The target is an alpha/beta hydrolase from Weissella, or possibly one domain of it.

Target sequence: MAVSRLSFYSKTLKMNTSVNIVLPEHPTGSGKTLLLLHGLGEDENAWLNQTRLTDYASETDITIIMPRVDRSYYTSRDGESQYFEYISQELLQRCRAWFHLSDQRSQTFIAGTSMGGFGALKTD

Starting nanobody, numbered sequentially along its chain: EVQLVESGGGLVQTGDSLRLSCAASGSLPVVLYVAWFRQAPGKQRELVARVDFGDDTTYADFAKVRFTISRDTAKQTVYLQMSSLRPEDTAVYYCAVELVRGRYWGQGTQVTVSS

This is the structural model for those sequences.
């Protein structure tokens, strides 16, 4: 697998921001995309220190997108809405173009540190 | 704290079916996959089947035809439907949850298949 660390200007956020992307070792063209959100007080690097994540990506066709979100995502409804638009629209569109990812929503999932259960939520 | 509890094991005859269940309690952030493993006496623990966060399944060769993994995310429960059981399937069956931060195991349930 490969890890990409990007810095770019977000029109939705009106600022520069960062994203880390884990690319699968053996892409098939029909793989899944997981948007993986860090928690409050963490940053976009929090998940990369977890060896299970990179091991999983080396074995399966999964792309993992780990954007930086600032405190307003967790602390206000306006921040939550702005970051949701950024993640679900702008970030996905850019990653799909940059890395030629599937644009099928049924193959795109989102999860974070406070999400429970045996699976991630599909994005709409 | 994550706790996994397997159930449904037992003694059956060759050709029988069993359904194993694994129920999870506690918060399970970011589950990569849920899986069944088995370990026969004197052998290494081996993957039987797994289902990932997007419902893609993977089966060991011995399980591809005879076993089906499924899950109910609302109940935090994963199942293994086993059919056409053979004596070679005799093992302790373990539920596993692979989180981004680590893997957790259940206590195991014994399946014994008599000839």
């Amino acid at each position: 697998m490969a890890v990409s660390r990007l810095s770019f200007y977000s029109k939705t956020l009106k600022m520069n921001t960062s994203v880390n992307i884990v690319l699968p070792e053996h892409p098939t063209g029909s793989g899944k995309t997981l948007l993986l959100l860090h928690g409050l007080g963490e940053d976009e690097n929090a998940w990369l220190n977890q060896t299970r994540l990179t091991d999983y990506a080396s074995e399966t066709d999964i792309t993992i997108i780990m954007p930086r979100v600032d405190r307003s995502y967790y602390t206000s409804r306006d921040g939550e809405s702005q970051y949701f638009e950024y993640i679900s629209q702008e970030l996905l569109q850019r990653c799909r173009a940059w890395f030629h990812l599937s644009d099928q929503r049924s193959q795109t999932f989102i999860a974070g540190t406070s999400m429970g259960g045996f699976g991630a939520l599909k994005t709409d | 704290e994550v706790q996994l509890v397997e159930s449904g094991g037992g003694l059956v005859q060759t050709g029988d079916s069993l359904r194993l269940s694994c129920a999870a309690s506690g918060s399970l952030p970011v589950v990569l996959y849920v899986a069944w493993f088995r370990q026969a006496p004197g052998k290494q623990r081996e993957l039987v089947a797994r289902v990932d966060f997007g419902d893609d399944t993977t089966y060991a060769d011995f399980a591809k035809v005879r076993f089906t993994i499924s899950r109910d995310t609302a109940k935090q429960t994963v199942y293994l439907q086993m059919s056409s059981l053979r004596p070679e399937d005799t093992a302790v069956y373990y539920c596993a949850v692979e989180l981004v931060r680590g893997r957790y195991w259940g206590q195991g349930t014994q399946v014994t298949v008599s000839s």

All structures and binding outcomes here are computed predictions, and none was tested by experiment.

## Design 1: Thr58Lys

Thr58, in the binder's CDR2, had no steady contact with the target and was changed to lysine. Computed binding held about level, so the starting nanobody remained the current lead. The lysine only grazed the target's Glu59, probably too loosely for their opposite charges to help.

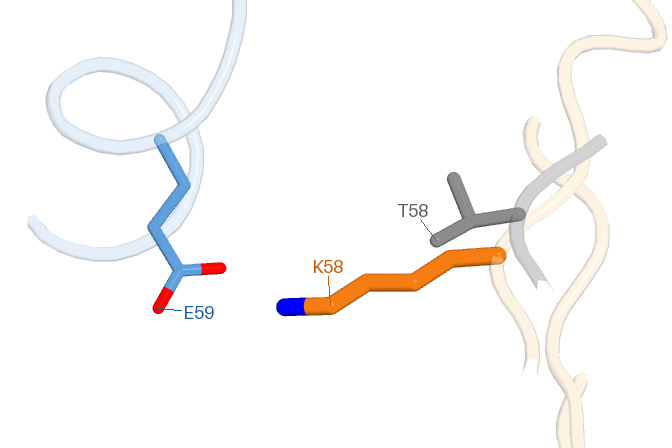
Thr58Lys near the target's Glu59, with the old side chain in gray, the new one in orange and target residues in blue. Each close-up shows one of several predicted models, with close polar atoms joined by dashes; the discussion ignores those that don't recur across predictions.

## Design 2: Asp52Leu

The binder's Asp52, also in CDR2, formed a salt bridge with the target's Lys32 and a hydrogen bond with its Tyr56. With leucine there, computed binding went down. No reliable pose emerged, but a bulkier, greasy side chain may fit poorly beside these polar groups.

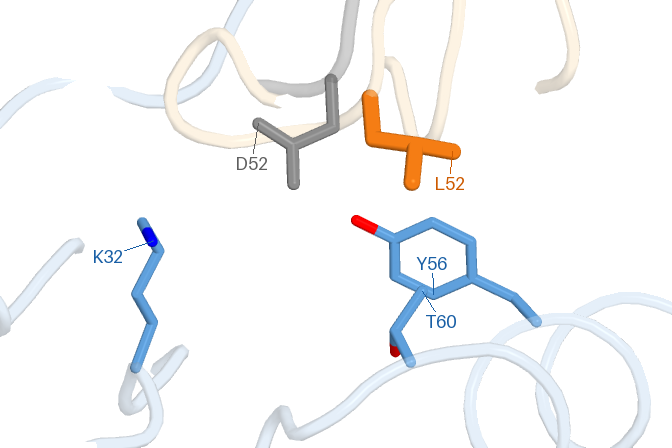
Asp52Leu with the target's Lys32, Tyr56 and Thr60.

## Design 3: Gly54Ile

Isoleucine replaced CDR2's Gly54, which lightly brushed the target's Lys32 and Phe109. Computed binding dropped, and the nanobody could not be placed with confidence. The loop may need glycine's flexibility, or may lack room for a branched side chain.

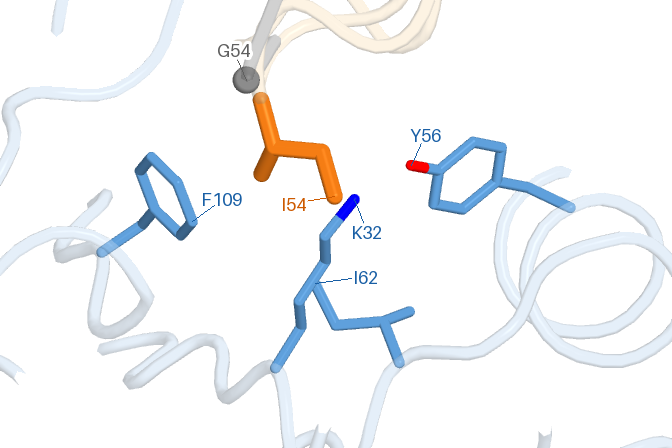
Gly54Ile with the target's Lys32, Tyr56, Ile62 and Phe109.

## Design 4: Leu32Ile, Tyr33Asn and Arg101Lys

In the binder's CDR1, Leu32 and Tyr33 both rested on the target's Tyr56, with Leu32 also reaching its Leu53. In CDR3, Arg101 paired with the target's Glu42 and lay against its Trp47 and Gln50.

Changing all three lowered computed binding and left the pose uncertain. Asparagine gives up an aromatic ring, while the other two changes reshape the side chain, so any of them could have loosened the fit.

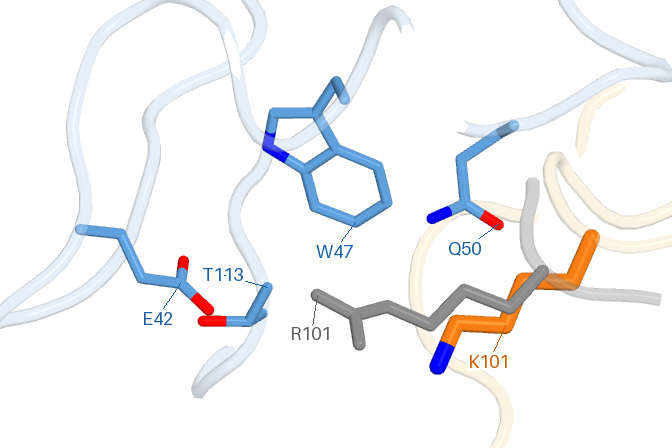
Arg101Lys with the target's Glu42, Trp47, Gln50 and Thr113.

## Design 5: Val34Phe and Asp52Tyr

The binder's Val34, in CDR1, sat against the target's Phe118, and its Asp52 bonded to the target's Lys32 and Tyr56. When both became aromatic, computed binding fell. There was no dependable pose to inspect, and crowding at either site is plausible.

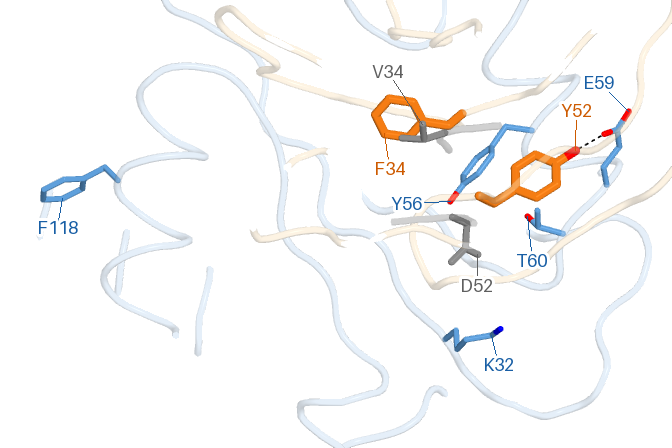
Asp52Tyr and Val34Phe with the target's Lys32, Tyr56, Glu59 and Phe118.

## Design 6: Asp56Glu

The binder's Asp56, in CDR2, made a second salt bridge to the target's Lys32. Lengthening it to glutamate sent computed binding down, with no trustworthy pose. The charge was unchanged, which suggests that reach or loop shape matters here.

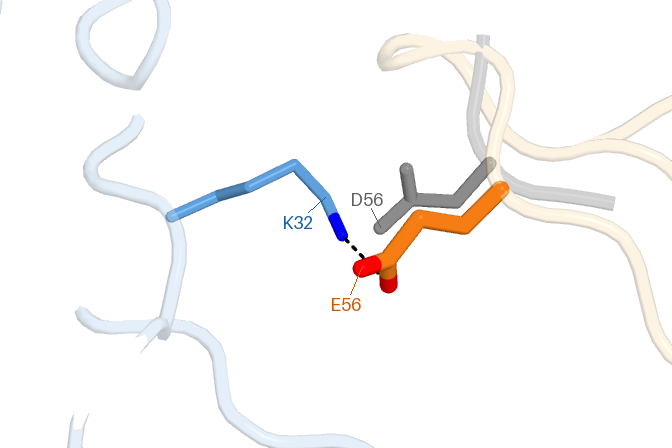
Asp56Glu beside the target's Lys32.

## Design 7: Asp56Asn

The same binder aspartate, paired with the target's Lys32, next became asparagine. Computed binding again declined, and the pose was unresolved. Asparagine keeps the size but loses the charge, so this lead seemed to prefer a side chain both short and acidic.

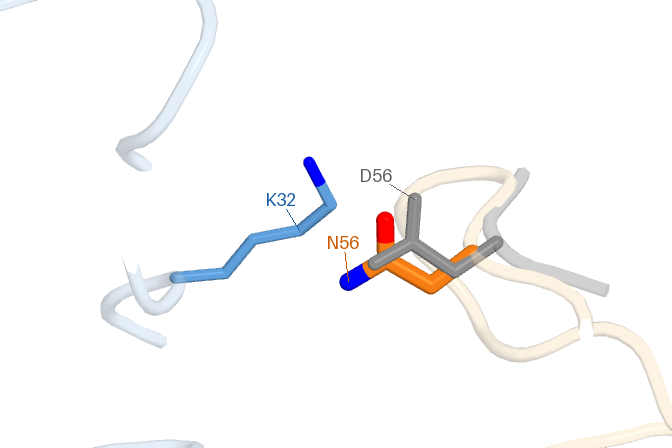
Asp56Asn beside the target's Lys32.

## Design 8: Asp52Gly

Glycine replaced the binder's Asp52, removing the side chain that bonded to the target's Lys32 and Tyr56. Computed binding went up, and this design became the current lead.

Gly52 hardly touched the target's Tyr56, but the binder's Arg50 now leaned on that ring and the backbone of its Phe53 hydrogen-bonded to it. The binder's Leu32 also reached the target's Arg52. Meanwhile, the binder's Asp56 lost its salt bridge, and its Phe53 left the target's Lys32 and Phe109. Glycine may have let CDR2 settle differently, implying that the earlier trouble at binder position 52 came more from bulk than from lost charge.

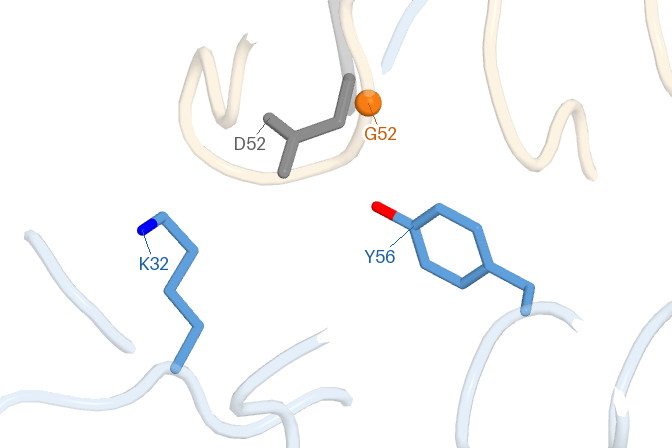
Asp52Gly with the target's Lys32 and Tyr56.

## Design 9: Gly52Asp, Thr58Lys and Gly102Tyr

This design restored the binder's Asp52, retried Lys58 and put tyrosine at CDR3 position 102. In the current lead, Gly52 skimmed the target's Tyr56, Thr58 had no steady partner and Gly102 skimmed the target's Arg52. Computed binding rose sharply, and all three changes were carried forward.

The pose shifted, and the binder's Ala24 and Leu28 came away from the target's Phe118. The binder's Asp52 and Asp56 both paired with the target's Lys32 again, its Phe53 regained the target's Lys32 and Phe109, and its Lys58 formed a salt bridge with the target's Glu59.

Only Tyr102 separated this sequence from design 1, so it appears to have mattered in this combination. Its slight contact with the target's Arg52 does not explain why.

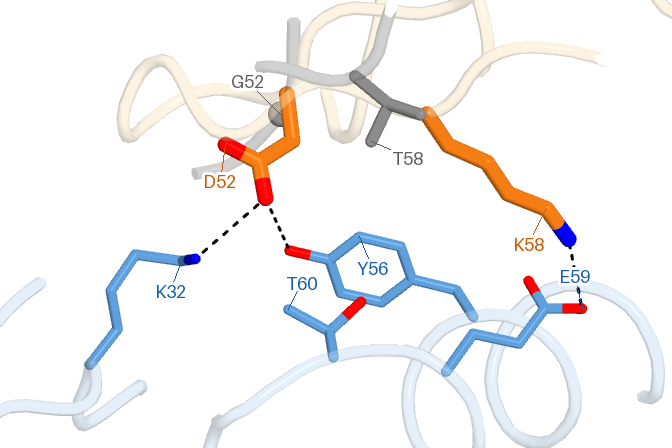
Gly52Asp and Thr58Lys with the target's Lys32, Tyr56, Glu59 and Thr60.

## Design 10: Asp52Phe and Glu98Leu

Two binder acids became hydrophobic: Asp52, which held the target's Lys32 and Tyr56, and CDR3's Glu98, which paired with the target's Arg52. Computed binding plunged, and no convincing pose remained. Losing two salt bridges and adding bulk at binder position 52 could each have contributed.

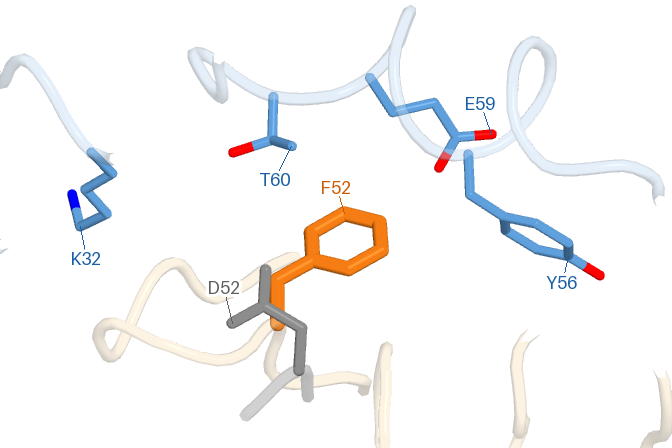
Asp52Phe with the target's Lys32, Tyr56, Glu59 and Thr60.

## Design 11: Tyr33Glu, Phe53Gly and Asp56Ile

The binder's Tyr33 lay on the target's Tyr56, and its Asp56 paired with the target's Lys32. Its Phe53, in CDR2, nestled among the target's Lys32, Tyr56, Ile62 and Phe109. Replacing all three brought a steep fall in computed binding.

The nanobody adopted a different pose. Its Glu33 hydrogen-bonded to the target's Gly112, Thr113 and Ser114, its Gly53 made a backbone hydrogen bond with the target's Ala120, and its Ile56 found no steady partner. These new bonds apparently could not make up for two aromatic rings and a salt bridge.

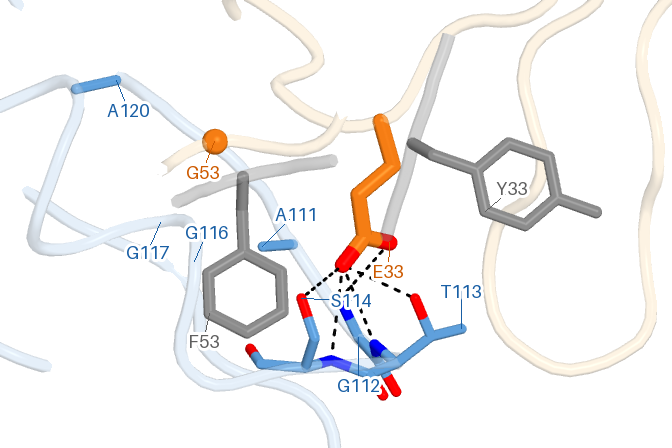
Phe53Gly and Tyr33Glu near the target's Gly112, Thr113, Ser114 and Ala120, with the earlier binder overlaid on this design's pose.

## Design 12: Phe53Tyr and Val100Leu

The binder's Phe53 gained a hydroxyl at its site by the target's Ile62 and Phe109. CDR3's Val100, which touched the target's Trp47, Gln50 and Leu53, grew to leucine. Computed binding went far down, with no reliable pose. Both sites may be snug, and a buried hydroxyl can be costly, but neither change was tried alone.

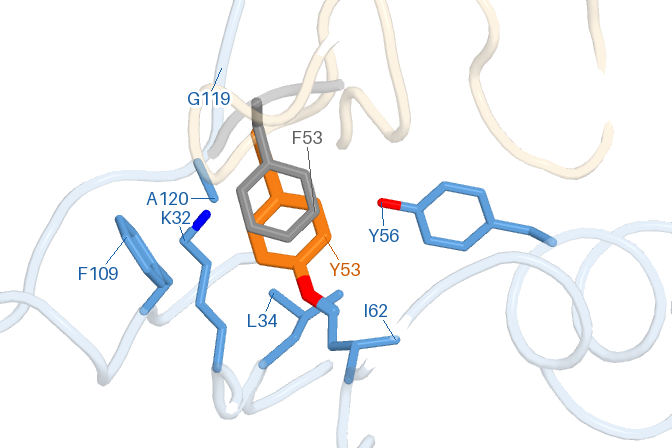
Phe53Tyr with the target's Lys32, Leu34, Tyr56, Ile62 and Phe109.

## Design 13: Lys58Asn

Asparagine replaced the binder's Lys58, the salt-bridge partner of the target's Glu59. This single change cut computed binding heavily and left the pose in doubt. Asparagine is short and neutral, so the lost charge pair is the likely cause. Lysine had made little difference in design 1, which suggests its value depends on the surrounding sequence and pose.

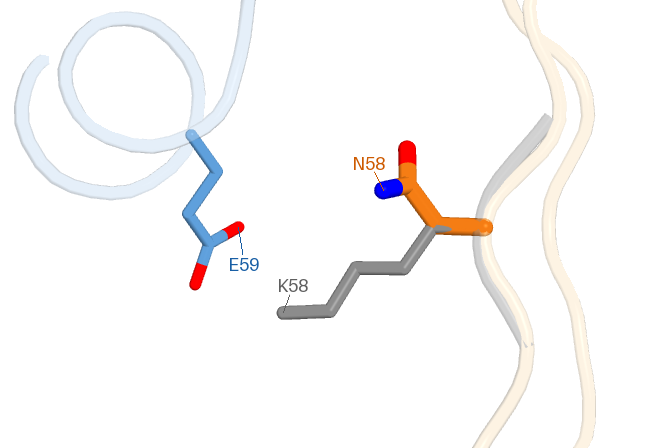
Lys58Asn near the target's Glu59, with the variant overlaid on the earlier design's pose.

## Design 14: Gly54Asp, Tyr102Arg and Arg103Ser

The binder's Gly54 lay at the edge of the target's Lys32 and Phe109. In CDR3, Tyr102 brushed the target's Arg52, and Arg103 rested against it despite their like charges.

Computed binding dropped steeply when the three were changed, and no pose was dependable. A side chain at binder position 54 may again have been unwelcome, or Arg102 may have been repelled by the target's Arg52. Their effects cannot be separated.

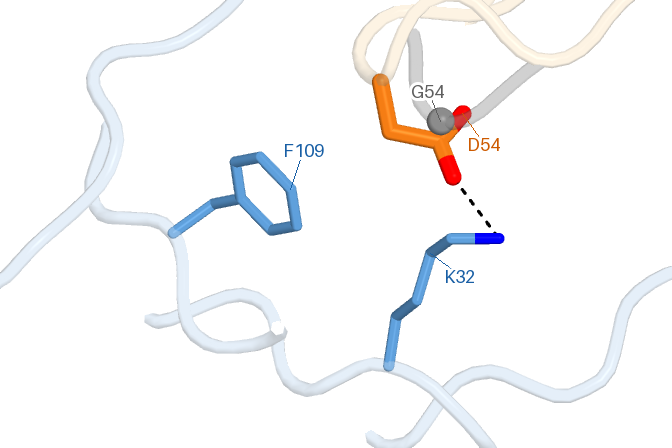
Gly54Asp with the target's Lys32 and Phe109.

## Design 15: Val30Trp and Val31Tyr

Two CDR1 valines became aromatic. In the current lead, Val30 only glanced off the target's Phe118, and Val31 had no steady contact. Computed binding climbed, making this the new lead.

The binder's Trp30 packed against the target's Leu34, Ala111 and Ala120, and its Leu32 regained the target's Leu53. Tyr31 still had no steady partner. The large indole ring plausibly covered hydrophobic surface that valine had left open, although the paired changes leave the credit unsettled.

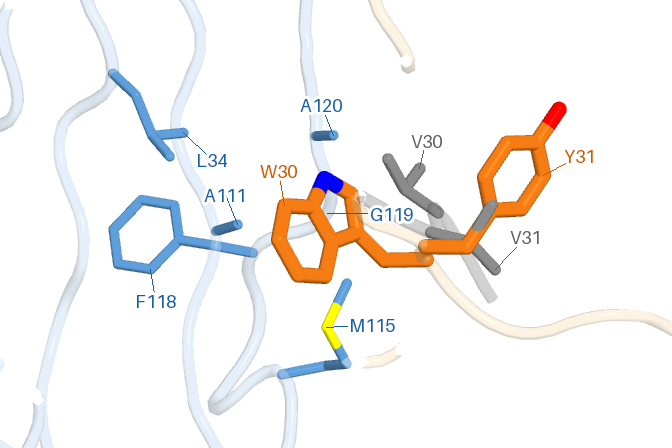
Val30Trp and Val31Tyr with the target's Leu34, Ala111, Phe118 and Ala120.

## Design 16: Phe53Ile

The binder's Phe53, now touching the target's Lys32, Leu34, Ile62 and Phe109, was changed to isoleucine. Computed binding went down.

Of those four partners, Ile53 kept only Phe109. The binder's Trp30 moved from the target's Leu34 toward its Leu36, Trp47 and Gly112, and the binder's Asp52 lost its salt bridge. Hydrophobicity alone seems insufficient here, and the broad phenyl ring probably helps hold neighboring contacts in place.

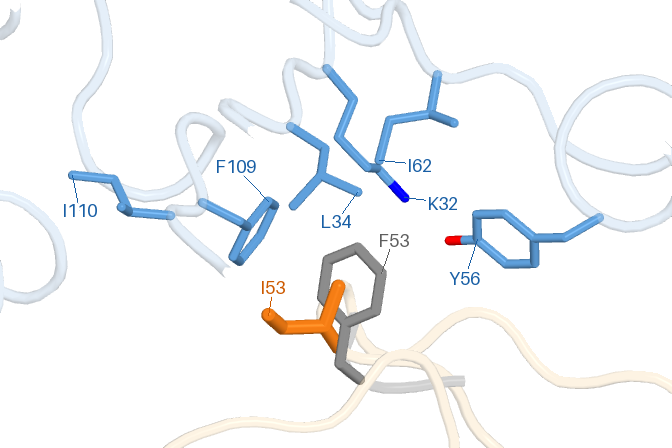
Phe53Ile with the target's Lys32, Leu34, Ile62 and Phe109.

## What the predictions favor

Design 15 was the best overall, with a confidently modelled interface and computed binding far above the start. It carried Val30Trp, Val31Tyr, Thr58Lys and Gly102Tyr.

Final sequence: EVQLVESGGGLVQTGDSLRLSCAASGSLPWYLYVAWFRQAPGKQRELVARVDFGDDTKYADFAKVRFTISRDTAKQTVYLQMSSLRPEDTAVYYCAVELVRYRYWGQGTQVTVSS

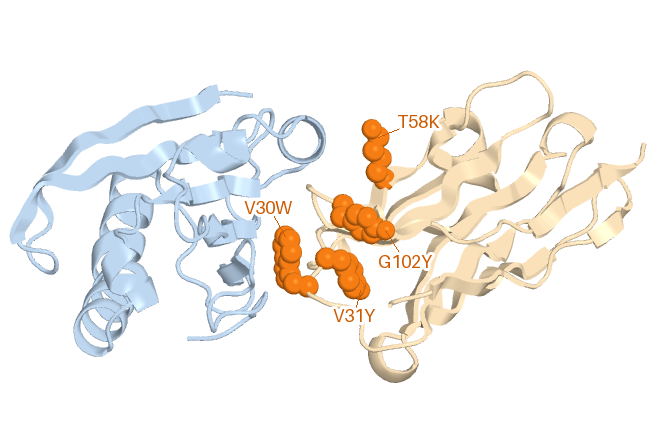
The final complex, with the target in pale blue, the binder in pale orange and side chains that differ from the start as orange spheres.

The predictions favor large rings over the target's hydrophobic strands: binder Phe53 against Leu34, Ile62 and Phe109, and binder Trp30 against Leu34, Ala111 and Ala120. The binder's Leu32, Tyr33 and Val100 cover the target's helical Trp47, Leu53 and Tyr56, though none was varied alone.

Around this core, they favor matched charges. Short acids at binder positions 52 and 56 meet the target's Lys32, while the binder's Arg50 and Lys58 meet the target's Glu59. The binder's Glu98 and Arg101 pair with the target's Arg52 and Glu42, respectively. Binder Tyr102 also seems worth keeping, despite its scant contact.

The models argue against bulk at binder position 52, where glycine worked in one setting. They also disfavor replacing the binder's Gly54 or Asp56, shrinking its Phe53, or removing the charge from Lys58 once it pairs with the target's Glu59.